The surface this nanobody covered on the eukaryotic 60S ribosomal protein L38 was mainly helical, with hydrophobic side chains lying among positively charged ones. None of the binders described here was made or assayed, so every structure and every effect on binding is a prediction.

Target sequence: MPKQIHEIKDFLLTARRKDARSVRIKRAKGAVKFKVRCSRYLYTLCVHDADKANKLKQSLPPGLSVQEI

Starting nanobody: QVQLQESGGGLVAAGGSLRLSCAASGNTSGFKAMGWYRQAPGKERELVASINFLDIIFYADSVKGRFTISRDNAKNTVYLAMASLKPEDTAVYYCAASLSKRAILFPVGVDGMDYWGQGTQVTVSS

In silico complex, binder last:
Amino acid sequence: MPKQIHEIKDFLLTARRKDARSVRIKRAKGAVKFKVRCSRYLYTLCVHDADKANKLKQSLPPGLSVQEI
Amino acid sequence: QVQLQESGGGLVAAGGSLRLSCAASGNTSGFKAMGWYRQAPGKERELVASINFLDIIFYADSVKGRFTISRDNAKNTVYLAMASLKPEDTAVYYCAASLSKRAILFPVGVDGMDYWGQGTQVTVSS
Repeated sequence: MPKQIHEIKDFLLTARRKDARSVRIKRAKGAVKFKVRCSRYLYTLCVHDADKANKLKQSLPPGLSVQEI
Repeated sequence: QVQLQESGGGLVAAGGSLRLSCAASGNTSGFKAMGWYRQAPGKERELVASINFLDIIFYADSVKGRFTISRDNAKNTVYLAMASLKPEDTAVYYCAASLSKRAILFPVGVDGMDYWGQGTQVTVSS
């Protein structure tokens, strides 16, 4: 079962883990979902502000694979 | 040119409240964080509260539960609501802004801020 993250800070810290492999970004009506794949779990953050979602995308660690779906 | 202008300082009795404002003008597009710092006589300037462009907030332990930082993006203005004020809160309060990506995840010290306001005096009487 995917794990839910509720705070942007915690998502960014999770994405900086050594076992973080990739981030997938899915834009939907009213929300943008960010999913970071780590060794054991897929961690999901939901962002409801499109502007904040764009800023979060720009704040992801360099070198991490990012896919928009 | 970037300018930061503080307002709302003054004299207040212990237990009272004040609201500081910091209006940013000029090219603010690179700001990663804004915050409030304070300096009492004979002491180093210290972080009070900061808010970054993802709305991640940091507070000094000495003000948690009493102070609230907030931002109005439409006005490029940051506020510090100060409640339950103590004489120990007496200081010059400075607004500051950082361009550093480090400010996104971590509170930054004085050296991590790129722009400073002139400061506003807050005096809390017993």

Numbering runs sequentially along each chain, not by an antibody scheme. In the starting model, the binder's CDR2 placed F53 against target K55, L54 against target I8, K55 and L56, and I56 against target K9, while D55 formed a salt bridge with target K52. From CDR3, I104 rested on target S59, and L105 on target L12, L13 and R16. Every substitution below was made in the binder, on the best design so far, which I call the template.

Round 1 tried F53H+L54I+I56W, and predicted binding was greatly reduced. The variant could not be placed reliably on the target, so its contacts were unknown. Histidine offered less hydrophobic surface to target K55, isoleucine moved the branch point of the side chain facing target I8 and L56, and tryptophan added bulk beside target K9. Any of these could have disturbed the fit.

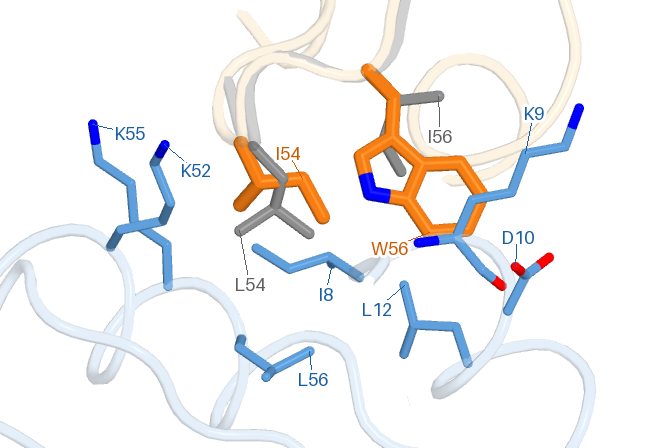
I56W and L54I overlaid on the template's pose near target I8, K9, K55 and L56, with old side chains gray, new ones orange and target residues blue. In every panel, a dashed line is a polar contact in that particular model; the text follows the consensus of the predictions, so the two can differ.

In round 2, F53L+L105P sharply reduced predicted binding. No dependable pose emerged. Leucine lacked the flat ring that had lain on target K55, while proline could have both bent CDR3 and given up the reach toward target L12, L13 and R16.

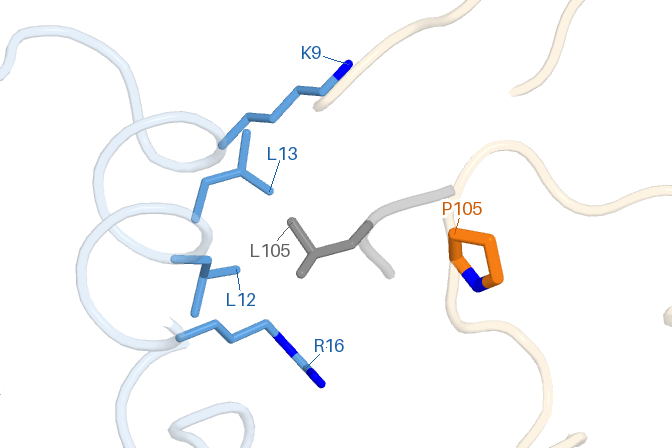
L105P overlaid on the template's pose, with target K9, L12, L13 and R16.

Round 3 combined F53N+F58I. Predicted binding was reduced, though less severely than in the earlier rounds, and the pose was uncertain. Binder F58 had only grazed target K9, so the likelier cost was swapping the ring on target K55 for a small polar amide.

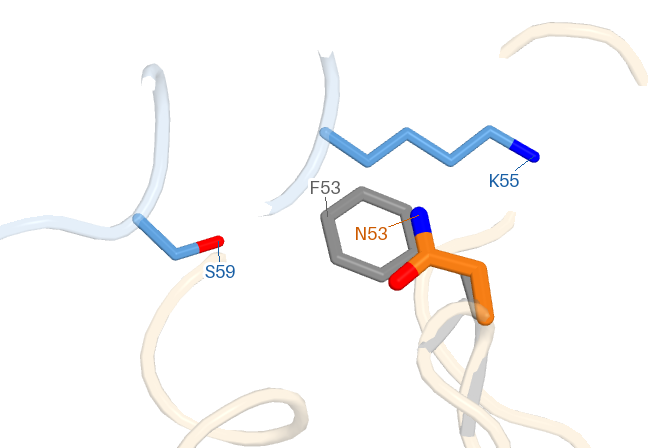
F53N beside target K55 and S59.

With F53E+I56N in round 4, predicted binding was heavily reduced. Glutamate might look like a natural partner for target K55, but a lysine also has a hydrocarbon stem that nonpolar groups can lie along. Binder F53 and I56 may have used target K55 and K9 that way, although the variant gave no trustworthy pose to check against.

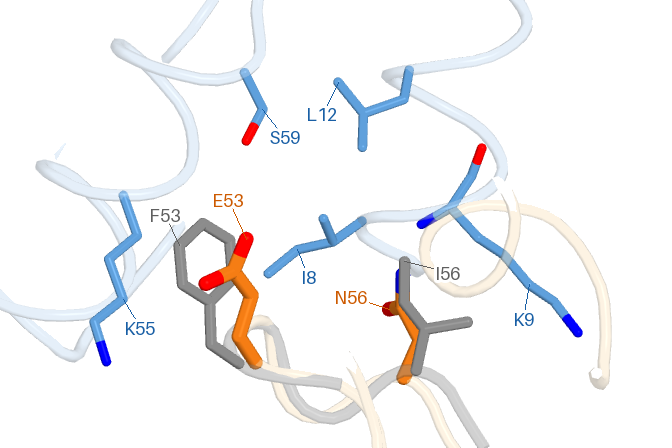
I56N and F53E, with target I8, K9, K55 and S59.

Round 5 brought F53N+I56L+L105R and a large reduction in predicted binding. The binding mode was unresolved. Besides losing the ring at 53 and reshaping the side chain on target K9, this variant put a positive charge where leucine had met target L12, L13 and R16, plausibly repelling that arginine.

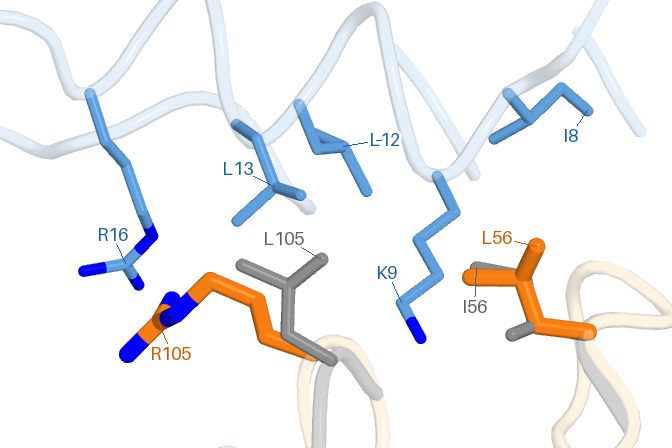
L105R and I56L overlaid on the template's pose near target K9, L12, L13 and R16.

Round 6 tested I56Y+L105E, which also left predicted binding much reduced. Glutamate could in principle pair with target R16, but would be costly to bury against target L12 and L13. Tyrosine may also have been too bulky beside target K9. Without a credible pose, neither explanation could be confirmed.

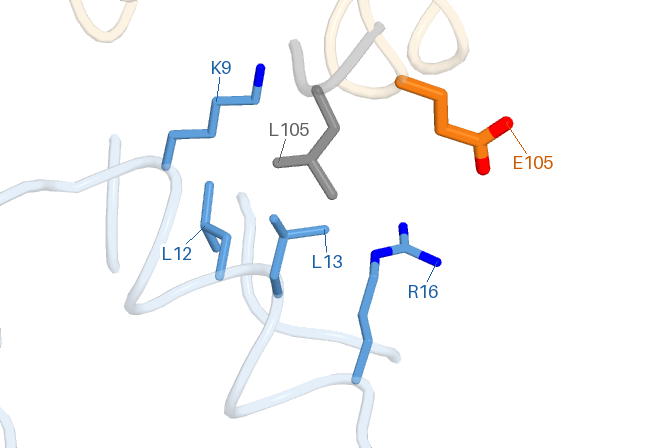
L105E overlaid on the template's pose, facing target L12, L13 and R16.

For L54N+D55Y in round 7, predicted binding was strongly reduced. The model did not settle on a placement. Asparagine was a polar replacement for a leucine nestled against target I8, K55 and L56, and tyrosine removed the charge needed for the salt bridge to target K52.

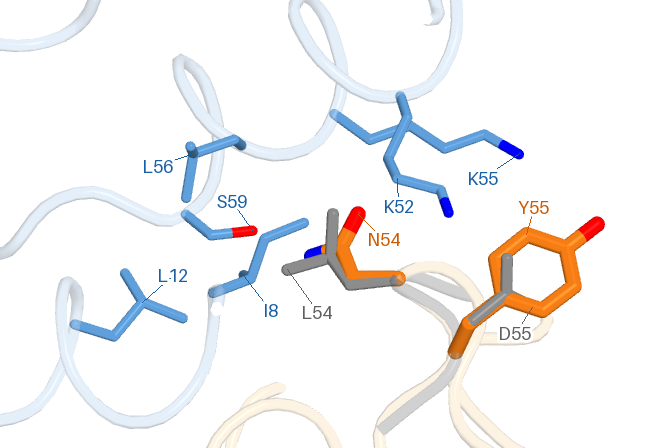
L54N and D55Y overlaid on the template's pose, with target I8, K52, K55 and L56.

Round 8 introduced F53I+D55K+F58I, and predicted binding was reduced by a wide margin. Reversing the charge at binder position 55 would set a lysine against target K52, turning attraction into likely repulsion. The ring on target K55 was removed too, and no reliable pose was available to separate the effects.

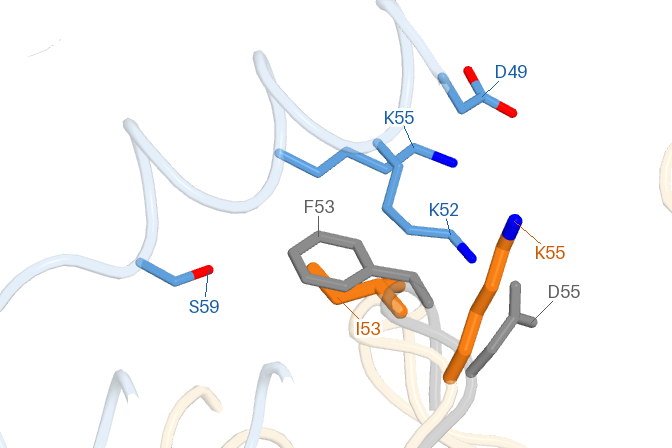
F53I and D55K overlaid on the template's pose near target D49, K52 and K55.

F53A+L54R, in round 9, greatly reduced predicted binding. The variant's position on the target was unclear. Alanine would leave little to cover target K55, and arginine would bring positive charge to a spot formed by target I8 and L56 and flanked by lysines.

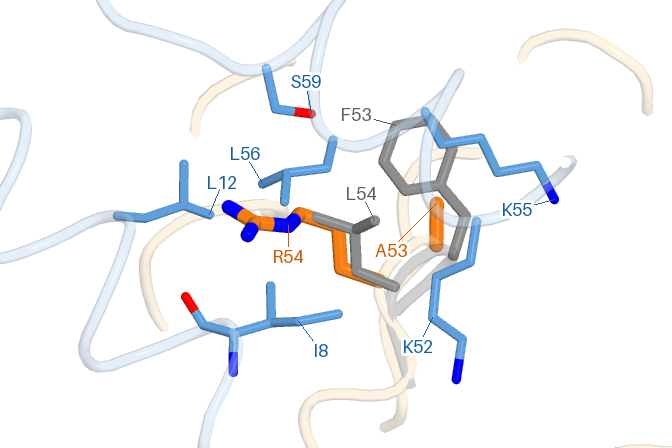
L54R and F53A overlaid on the template's pose, with target I8, K52, K55 and L56.

Round 10 paired F53L+I104K, and the reduction in predicted binding was again large. Binder I104 had sat against target S59, and a long, flexible lysine may have been a poor substitute on an already basic surface. However, the pose was doubtful, and F53L had also been part of round 2, so the lysine could not be singled out.

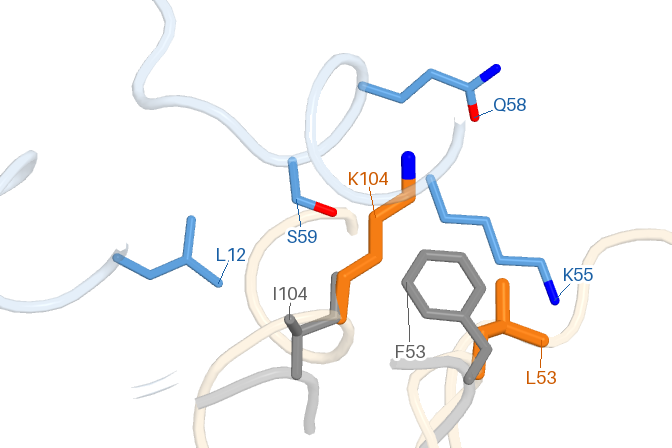
F53L and I104K near target L12, K55, Q58 and S59.

In round 11, I56L+F58Y+L105F reduced predicted binding, though not drastically. These were fairly conservative substitutions, yet the variant could not be positioned with confidence. Shape may therefore have mattered as well as hydrophobicity, either for binder 56 on target K9 or for binder 105 on target L12 and L13.

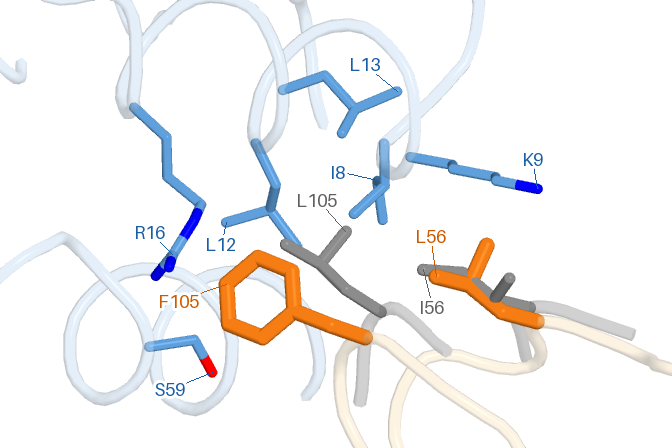
L105F and I56L, with target K9, L12, L13 and R16.

Round 12 tried N52S+F53W+F58Y, and predicted binding was greatly improved. Where phenylalanine had touched only target K55, W53 lay against both K55 and Q58 of the target and hydrogen-bonded to target S59. Binder K101 in CDR3 also gained a hydrogen bond to the backbone of target Q58. Binder position 52 made no lasting contact before or after, and Y58 lost the faint touch on target K9.

Tryptophan offers a broader ring than phenylalanine plus an NH that can donate a hydrogen bond, which made it the most plausible source of the gain, although it was not tested alone. All three substitutions were carried into the new template, in which binder L105 lay against target K9, L12 and L13.

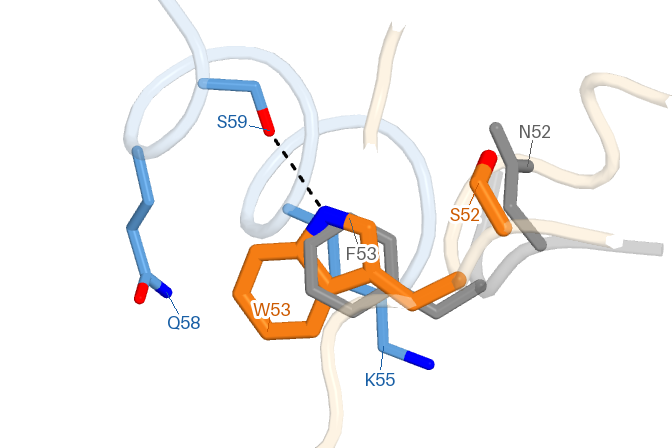
F53W and N52S, with target K55, Q58 and S59.

Round 13 applied L54Y+K101Q+L105E, and predicted binding was severely reduced relative to that template. No convincing pose remained. Tyrosine may have crowded the space by target I8 and L56, the shorter glutamine may have missed the backbone of target Q58, and glutamate again put a charge against target L12 and L13.

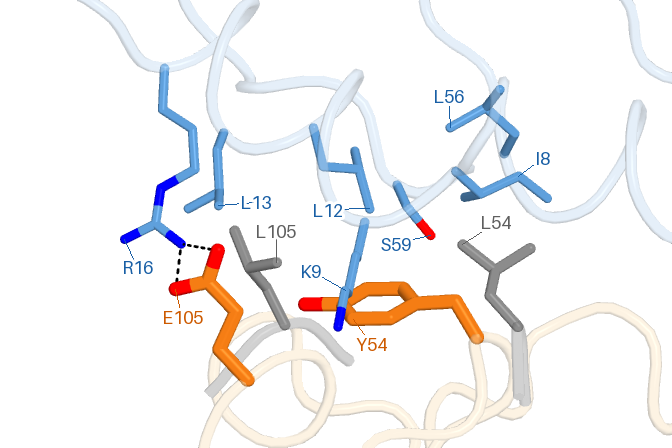
L54Y and L105E near target I8, L12, L13, R16 and L56.

With Y58I+L99R in round 14, predicted binding was improved. Neither binder position held a steady target contact before or after. Elsewhere, binder K101 now rested on target S59 and hydrogen-bonded to the backbone of target L60, while framework R71 came close to target K55, a normally unfavorable meeting of like charges. The contacts did not clearly explain the gain, though an indirect shift of the loops was possible. Both substitutions entered the template.

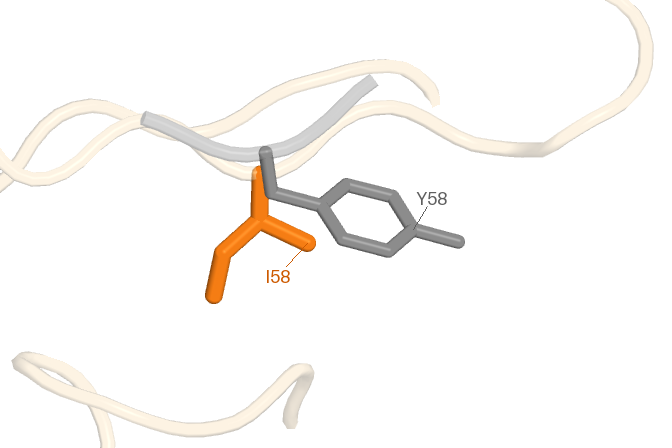
Y58I, with no target residue near enough to be drawn.

Round 15 tested L54A+I104L, which markedly reduced predicted binding. The pose became unreliable. Alanine removed most of the side chain that had reached target I8, K55 and L56, probably leaving a gap. The subtler change of shape against target S59 could have contributed too.

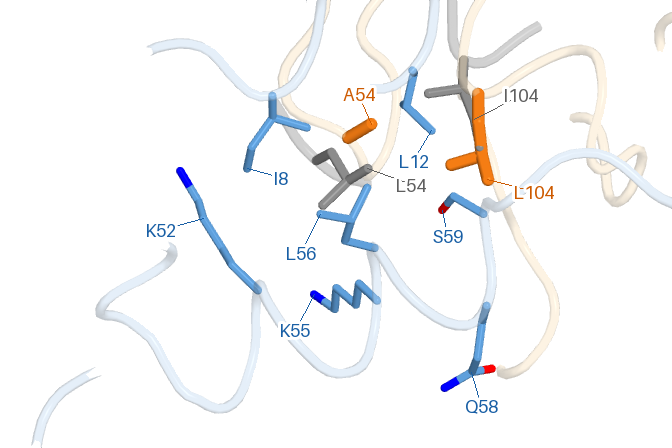
L54A and I104L overlaid on the template's pose, with target I8, K55, L56 and S59.

In round 16, W53R+L105A left predicted binding far reduced. The variant had no well-defined placement. Arginine replaced the broad ring on target K55 and Q58 with a charge likely to repel that lysine, and alanine was probably too short to cover target K9, L12 and L13.

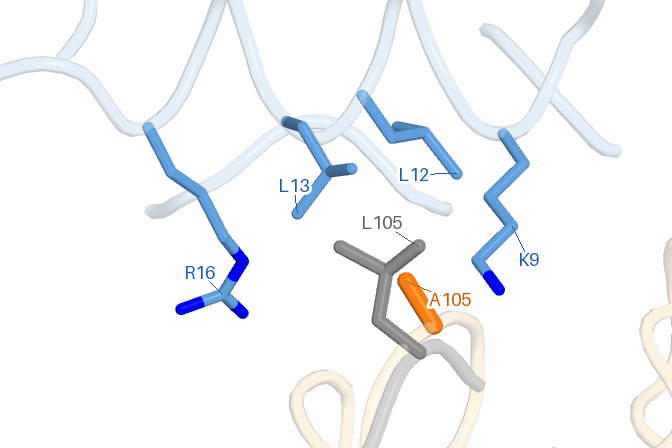
L105A overlaid on the template's pose near target K9, L12, L13 and R16.

The best design overall was the round 14 template, carrying N52S+F53W+F58I+L99R relative to the start. Its predicted binding was greatly improved over the starting nanobody, although the modelled interface was only moderately confident.

Final nanobody: QVQLQESGGGLVAAGGSLRLSCAASGNTSGFKAMGWYRQAPGKERELVASISWLDIIIYADSVKGRFTISRDNAKNTVYLAMASLKPEDTAVYYCAASRSKRAILFPVGVDGMDYWGQGTQVTVSS

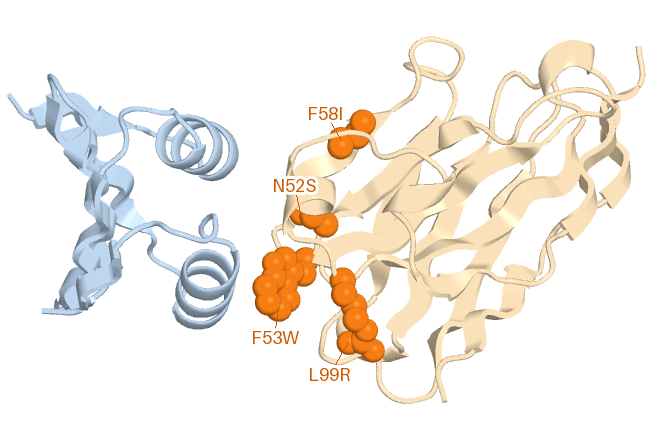
The final complex, with the target pale blue, the binder pale orange and side chains that differ from the start shown as orange spheres.

For this target, the predictions favored a large aromatic at binder position 53, ideally tryptophan, covering target K55 and Q58 and hydrogen-bonding to target S59. They favored keeping leucine at binder 54 against target I8, K55 and L56, and at binder 105 against target K9, L12 and L13. Around these, the best model retained isoleucines at binder 56 and 104, on target K9 and S59 respectively, and binder F106 on target L13 and R16. Acidic binder D55 paired with target K52, and the long binder K101 reached the backbone of target L60.

Since substitutions always came in groups, the individual preferences remain inferences. With that caveat, the predictions favored avoiding smaller or charged residues at binder 53, changes of size, shape or polarity at 54, 56, 104 and 105, and loss of the acid at 55. Despite the target's positive charge, swapping hydrophobic contacts for glutamate never came with a predicted gain. The favored binder offered closely fitting nonpolar side chains, supported by a salt bridge and well-placed hydrogen bonds.